Side-chain substitutions in a minibinder against RimP

The surface that this binder covers on ribosome maturation factor RimP from Duncaniella is made largely of loops, with some helix and strand alongside. It includes a loop in which a leucine lies between two serines, and a C-terminal segment rich in aromatic residues. The binder is a helical protein of 89 residues that faces this surface with its second and third helices and the loop joining them. All structures and binding effects described here are predicted by computation, and none comes from an experiment.

Target sequence: MIEREKIAGLVERAIESTDAYVVDVTVSEDNDIVVELDSATGVDLDFCSEVNRLLNEALDRDVEDYSLEVGTASLSAPFKVRRQYEKHIGDDVDVLTCDGRKLKGRLTSVSEDGSEFTIEVTRKVKLAGEKRPRQVAEPLTLAVADCRQVAYHFDF

Starting binder sequence: GIPELEEEAEKLLKELYALVEQIRDPKDKEEFMQKYELASEIFEYIKAHKPGGNPALRMEREYLLEKLIKKQKEIKKELEEYLIKQANQ

A model of the two together, with the target as the first chain:
Amino acid sequence: MIEREKIAGLVERAIESTDAYVVDVTVSEDNDIVVELDSATGVDLDFCSEVNRLLNEALDRDVEDYSLEVGTASLSAPFKVRRQYEKHIGDDVDVLTCDGRKLKGRLTSVSEDGSEFTIEVTRKVKLAGEKRPRQVAEPLTLAVADCRQVAYHFDF
Amino acid sequence: GIPELEEEAEKLLKELYALVEQIRDPKDKEEFMQKYELASEIFEYIKAHKPGGNPALRMEREYLLEKLIKKQKEIKKELEEYLIKQANQ
Repeated sequence: MIEREKIAGLVERAIESTDAYVVDVTVSEDNDIVVELDSATGVDLDFCSEVNRLLNEALDRDVEDYSLEVGTASLSAPFKVRRQYEKHIGDDVDVLTCDGRKLKGRLTSVSEDGSEFTIEVTRKVKLAGEKRPRQVAEPLTLAVADCRQVAYHFDF
Repeated sequence: GIPELEEEAEKLLKELYALVEQIRDPKDKEEFMQKYELASEIFEYIKAHKPGGNPALRMEREYLLEKLIKKQKEIKKELEEYLIKQANQ
């Protein structure tokens, strides 16, 4: 059985000189290895193929058999790591809180330790003397631990 | 498949831009330009996140491209109707 930490170390070395980061690494009991990568601009199939090649060079099938898949994170999947929040500063995100609230807002910041993030939520506010309400953006800071999902909002 | 959908989305973006450029009223042009820019941003986001070998990620990408194309066609219809009215002024 190949240890997850060994794979994570190999991946970190393979991507060290790039702007890519690890989103997730899983290793099954059958040595089915799945690596998820991302970067500020995204990763392509050529990059994933190169990381795959480097990992295969570092692993020895004569010792243990394995399967290896290297790919990108799902476009619709929830964020798993702080750097995904950083990547999406300026983007609209969908938030599902643990108590079931659904929010949408523009992600403006993530805390240094990744425990909190702030979105701007647009609300309609009627000012005195105005015939129509105005749209006002209000900051809302949320704990990651209080959210079930935070993901990129596709504004279709 | 994915290459054909990407080619269609790219073609539609070029068509949308060309139509927006024909608008005379600067406020209306800005409004449609924002719709074009949003579609362009979504397309670039999808292109930047290429799937690996995972079939579910490939299906997701196809779904998102199809939704984008549907939206692009709606915007194109709005632009064409606008330009017909503009030509009749």

Each variant is made from, and compared with, the parent sequence, meaning the best design up to that point.

The first variant changes Leu64 to Phe in the binder's third helix, where the leucine lies against target Leu75, Phe154 and Phe156. Predicted binding is reduced, and the model finds no reliable placement for the binder. There are thus no new contacts to interpret, but a rigid ring may be too bulky for a space that accommodates leucine.

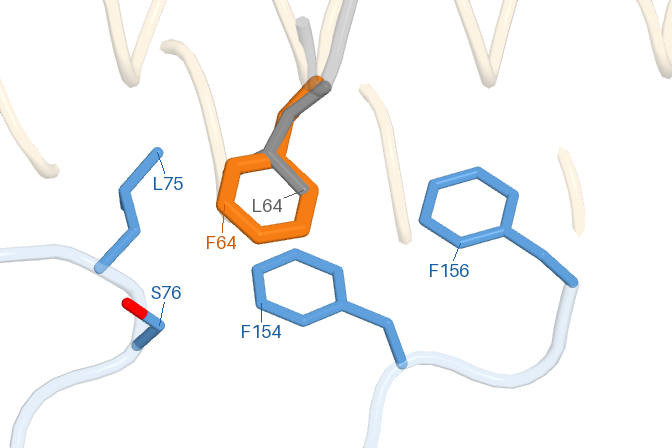
Leu64 to Phe, with the old side chain in gray, the new one in orange, and target Leu75, Ser76, Phe154 and Phe156 in blue. Dashes in these pictures mark polar contacts in a single prediction; some don't hold up in repeat predictions, and the text doesn't count them.

In the binder's connecting loop, His49 touches target Leu75 and hydrogen bonds to target Lys87. Changing His49 to Pro gives a predicted loss, with the binder's position left uncertain. Proline lacks histidine's hydrogen-bonding groups and restricts the backbone, and either effect could be responsible.

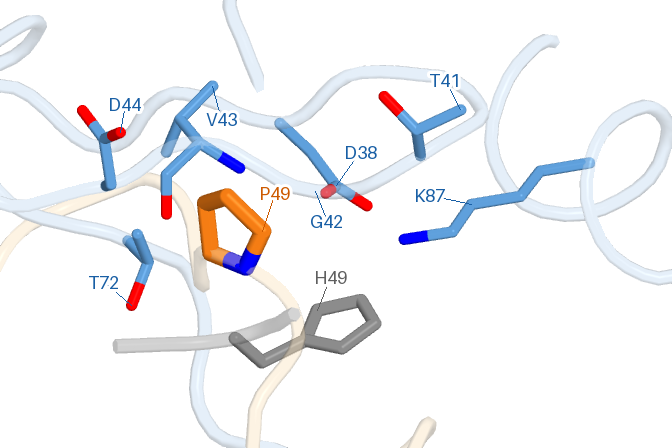
His49 to Pro, overlaid on the parent's pose, near target Asp44, Thr72 and Lys87.

Glu60 to Met replaces a third-helix residue that rests against target Ser74 and Leu75 and hydrogen bonds to the side chains of Ser74 and Ser76 and the backbone of Leu75 and Ser76. This variant is expected to be a weaker binder. No dependable complex emerges, plausibly because methionine cannot reproduce the hydrogen bonds that locate the helix on this loop.

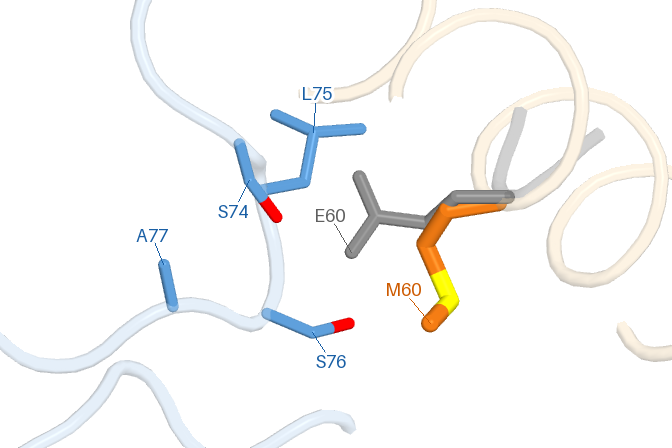
Glu60 to Met, overlaid on the parent's pose, beside target Ser74, Leu75, Ser76 and Ala77.

On the second helix, Ile42 to Asp replaces a hydrophobic side chain that contacts target Phe156. The result is a large predicted gain, and Asp42 enters the parent sequence. The aspartate lies against target Tyr152 and Phe154, hydrogen bonds to Tyr152 through both side chain and backbone, and bonds to the backbone of target Asp155. Nearby, binder Glu41 gains a salt bridge to target Arg106, binder Ile46 meets Phe154, and binder Tyr45 shifts its hydrogen bond from target His88 to the backbone of Leu75. Even an aromatic segment offers polar groups, and pairing with them probably seats this whole stretch of helix better.

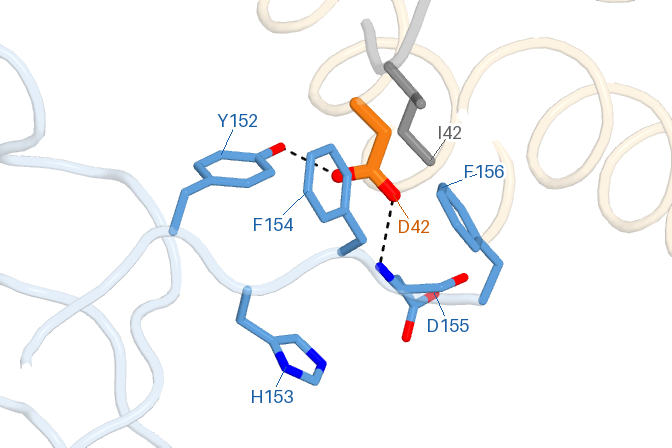
Ile42 to Asp, with the target segment from Tyr152 to Phe156.

Arg61, on the third helix, leans on target Leu75. With the substitution Arg61 to Gln, predicted binding is reduced. Glutamine hardly reaches Leu75, the hydrogen bond from binder Tyr45 returns to target His88, and binder Asn54 loses its bond to target Glu69. The shorter side chain may offer too little hydrocarbon to cover the leucine.

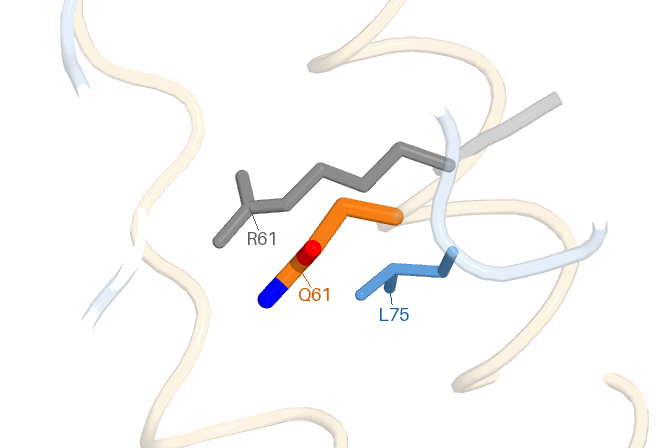
Arg61 to Gln, beside target Leu75.

Arg61 to Lys alters the same contact with target Leu75. Predicted binding is improved, and Lys61 is carried forward. Lysine keeps the contact, while binder His49 exchanges its hydrogen bond to target Lys87 for bonds to Thr72 and the backbone of Ala73. Binder Glu60 settles against target Ser74, although the bond from Asn54 to target Glu69 is lost. Lysine's slimmer chain may cover Leu75 while letting its neighbors fit more closely.

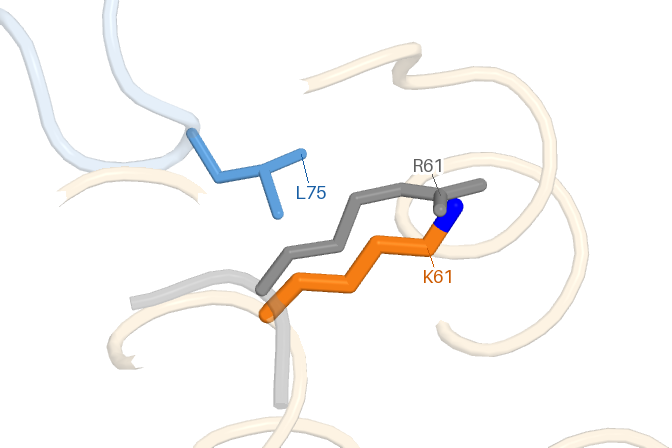
Arg61 to Lys, beside target Leu75.

The next variant combines Tyr45 to Val with Lys61 to Thr. The tyrosine, on the second helix, contacts target Leu75, His88, Tyr152 and Phe154 and bonds to the Leu75 backbone, while the lysine also touches Leu75. Together the substitutions bring a predicted loss. Valine reaches only Leu75 and Tyr152, and threonine makes no lasting contact. Binder Asp42 and His49 also lose hydrogen bonding, though binder Asp28 gains a salt bridge to target Arg132. Thinner packing around Leu75 is a likely cause, but the loss cannot be assigned to either substitution alone.

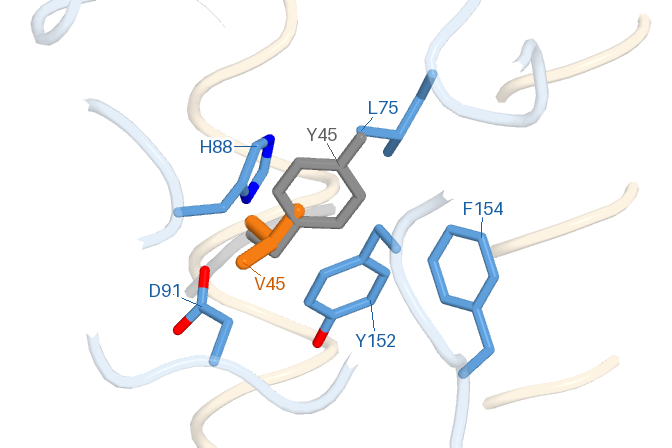
Tyr45 to Val, among target Leu75, His88, Tyr152 and Phe154.

Gly53 to Gln adds a side chain at a loop position that only grazes target Leu45. Predicted binding is essentially unchanged, so the parent sequence keeps glycine. Glutamine engages Leu45 no better. Elsewhere, binder His49 and Leu57 gain packing against target Thr72 while Asp42 loses some contact with target Tyr152, shifts that may offset each other.

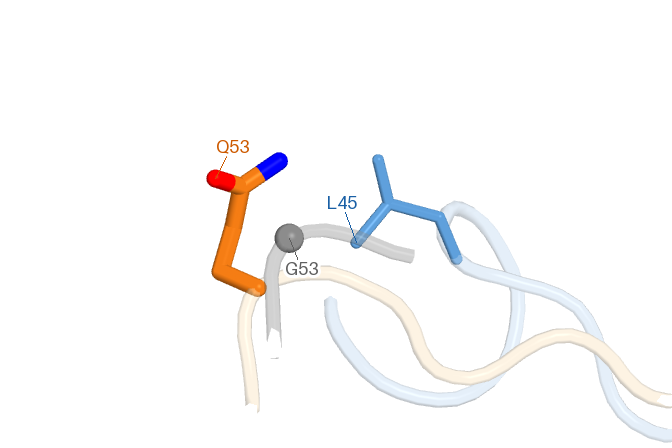
Gly53 to Gln, near target Leu45.

Glu60 to Phe puts an aromatic ring in place of the glutamate that touches target Ser74 and Leu75 and hydrogen bonds to Ser76 and the loop backbone. A weaker binder is expected. The ring lies against Leu75 and Ser76 but forms none of those bonds. Taken with the methionine variant, this suggests that nonpolar contact cannot replace hydrogen bonding here.

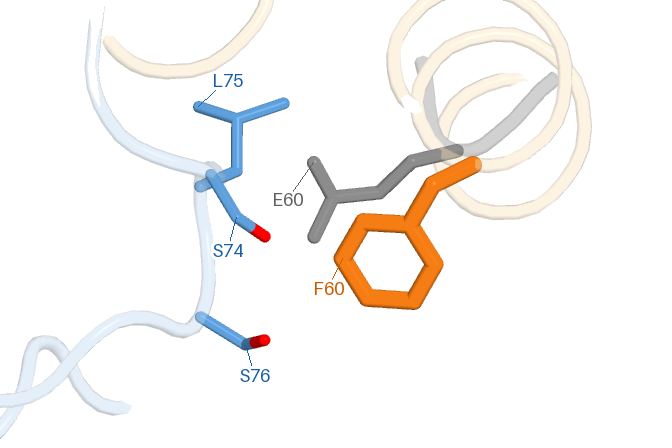
Glu60 to Phe, with target Ser74, Leu75 and Ser76.

Farther along the third helix, Lys67 to Gly and Leu68 to Phe together change neighbors that both contact target Phe156. There is no clear predicted gain or loss, and neither is retained. Gly67 nearly loses touch with Phe156, Phe68 maintains contact, and binder Asp42 and Ile46 now reach it too. This terminal residue may accept several packing arrangements, or the substitutions may have opposing effects.

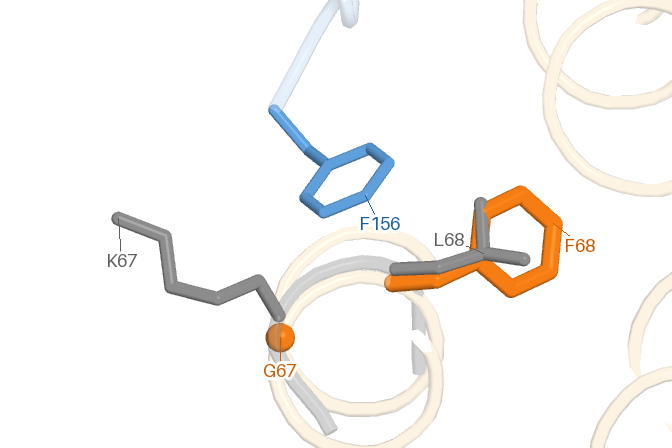
Leu68 to Phe and Lys67 to Gly, around target Phe156.

In the connecting loop, Lys50 to Asp is paired with Gly52 to Leu. The lysine lies against target Val43 and Asp44, and the glycine just brushes target Leu45. Predicted binding is improved, and both substitutions join the parent sequence. Asp50 touches Asp44 and hydrogen bonds to the backbone of Leu45, while Leu52 fits against target Asp44, Leu45, Cys48, Gly71 and Thr72. Binder His49 now rests on Thr72 without bonding to it. The leucine appears to cover a patch that glycine leaves open, but this variant cannot separate that effect from the aspartate's hydrogen bond.

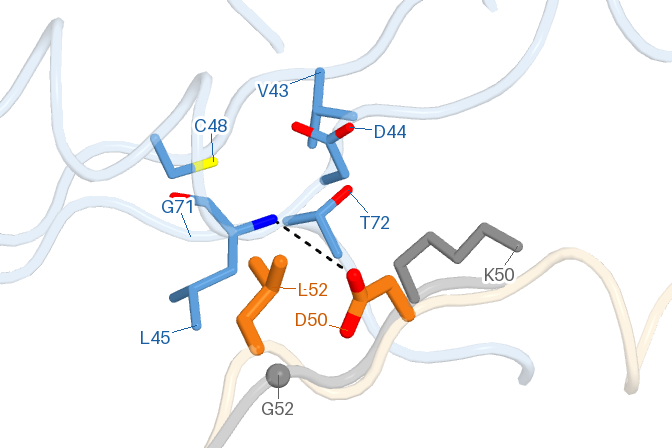
Gly52 to Leu and Lys50 to Asp, with target Val43, Asp44, Leu45, Cys48, Gly71 and Thr72.

Glu41 to Leu changes the second-helix residue that forms a salt bridge with target Arg106. Predicted binding stays about level, and Glu41 remains in the parent sequence. Leu41 has no salt bridge, but its backbone hydrogen bonds to target Tyr152, and binder Glu60 loses its bond to target Ser74. The charge pair seems dispensable, as surface salt bridges often are when water competes for both partners.

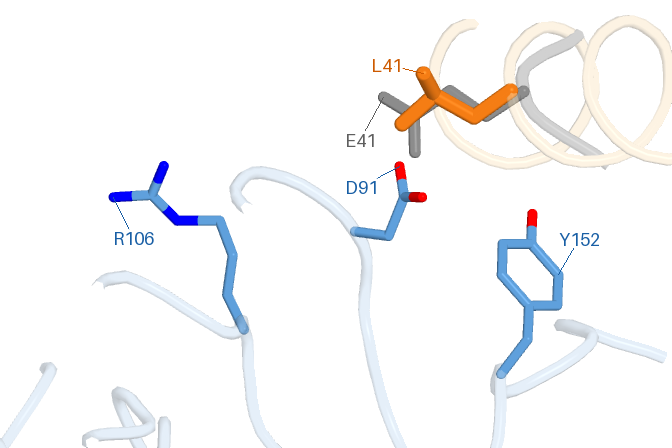
Glu41 to Leu, near target Asp91, Arg106 and Tyr152.

Leu52 to His changes only the loop residue that covers target Asp44, Leu45, Cys48, Gly71 and Thr72. The outcome is a predicted loss. Histidine retains just the Leu45 contact, binder Asp50 no longer rests on Asp44, and His49 goes back to hydrogen bonding with Thr72. A flat, polar ring probably fits this patch less well than a branched aliphatic side chain.

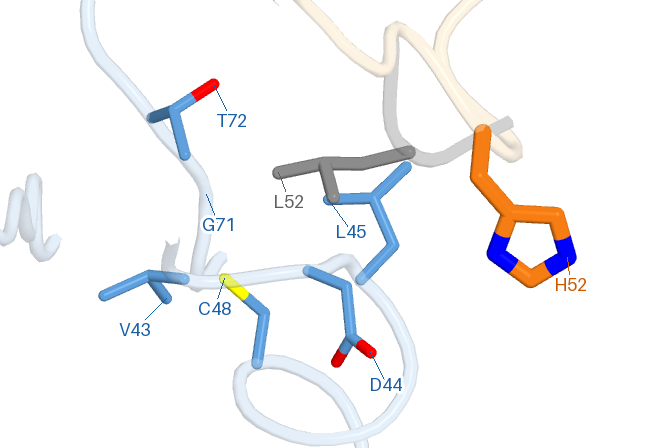
Leu52 to His, with target Asp44, Leu45, Cys48, Gly71 and Thr72.

Glu60 to Gln substitutes an amide for the carboxylate that hydrogen bonds along target Ser74, Leu75 and Ser76. The variant is expected to bind about as well as the parent sequence, which keeps Glu60. Glutamine still bonds to Ser76 and the Leu75 backbone, although the other contacts at this position lapse and binder Lys61 leaves Leu75. Since methionine and phenylalanine both reduce predicted binding, hydrogen bonding appears to matter more here than negative charge.

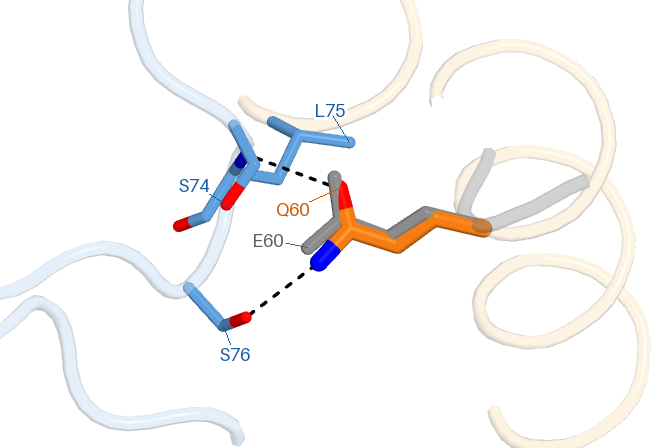
Glu60 to Gln, with target Ser74, Leu75 and Ser76.

Asn54, in the binder's loop, hydrogen bonds to target Glu69 in the current parent sequence. Changing Asn54 to Leu leaves predicted binding much the same, and the substitution is not adopted. Leucine lies against Glu69 instead, and binder Asp42 gains contact with target Phe156. The asparagine's bond, which comes and goes in other variants, probably contributes little.

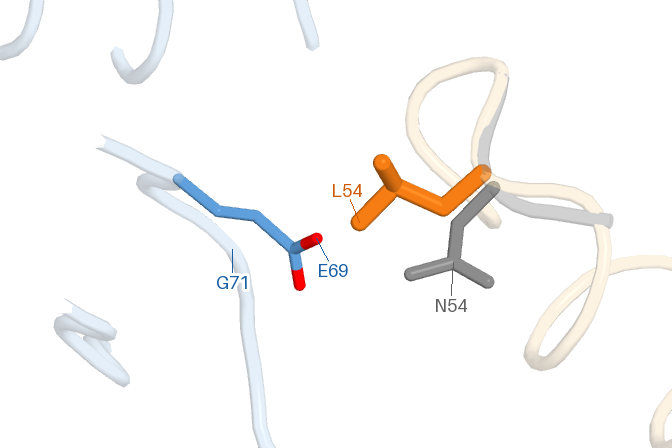
Asn54 to Leu, near target Glu69 and Gly71.

Ile46 to Val shortens a second-helix side chain that touches target Phe154. Predicted binding is effectively unchanged, and isoleucine stays. Valine contacts both Phe154 and target Leu75, while binder Lys61 loses its contact with Leu75. Either branched hydrophobic residue seems adequate for this space.

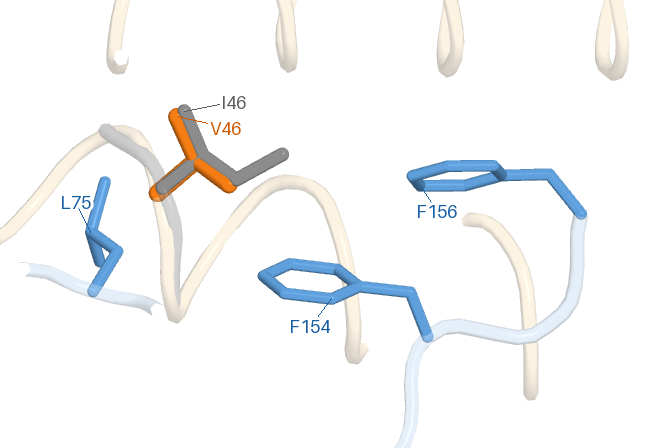
Ile46 to Val, with target Leu75, Phe154 and Phe156.

Another variant joins Glu41 to Gln, at the salt bridge with target Arg106, and Leu52 to Gly, at the patch around target Leu45 and Cys48. It is expected to be a weaker binder. Gln41 loses the salt bridge and only skims target Tyr152, and Gly52 scarcely meets Leu45, although binder His49 and the backbone of Asp50 gain hydrogen bonds to target Thr72. The two effects are not separated here, but the earlier single substitutions at these positions point to the missing leucine as the likelier cause.

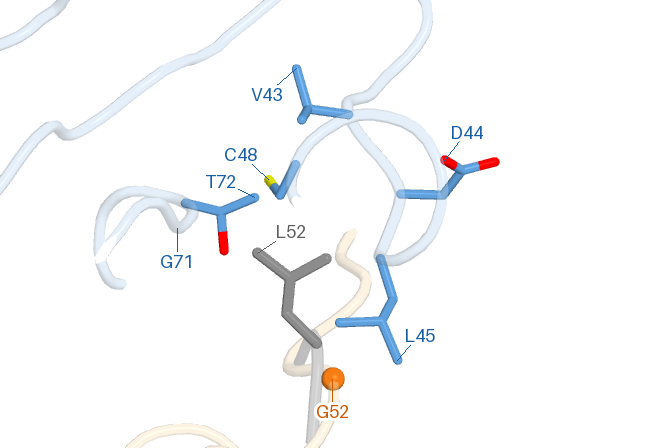
Leu52 to Gly, with target Asp44, Leu45, Cys48, Gly71 and Thr72.

The best design overall carries Ile42 to Asp, Lys50 to Asp, Gly52 to Leu and Arg61 to Lys. Its predicted binding is greatly improved over that of the starting sequence, and its interface is modelled with confidence.

Final binder sequence: GIPELEEEAEKLLKELYALVEQIRDPKDKEEFMQKYELASEDFEYIKAHDPLGNPALRMEKEYLLEKLIKKQKEIKKELEEYLIKQANQ

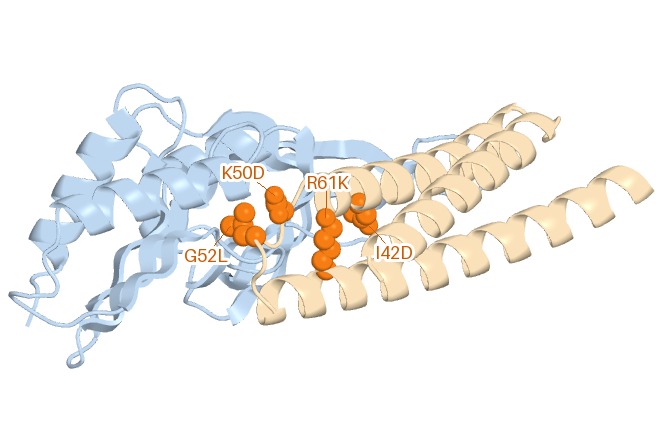
The whole final complex, with the target in pale blue, the binder in pale orange, and side chains that differ from the start as orange spheres.

Against this surface of RimP, the predictions favor a binder that surrounds target Leu75 and the C-terminal aromatic rings while hydrogen bonding to the backbone beside them. The main polar positions on the binder are 42, where aspartate is much preferred to isoleucine, and 60, where glutamate or glutamine can engage the loop around target Ser76. Packing is best supplied by leucine at 64, lysine at 61, isoleucine or valine at 46 and probably tyrosine at 45. In the connecting loop, the predictions favor leucine at 52 for the patch around target Leu45 and Cys48, accompanied by aspartate at 50, whose separate contribution is unknown.

Binder positions 41, 53 and 54, and the pair 67 and 68, appear more tolerant. The predictions argue against hydrophobic replacements at 60, phenylalanine at 64, proline at 49, histidine and probably glycine at 52, and side chains at 61 too short to reach target Leu75.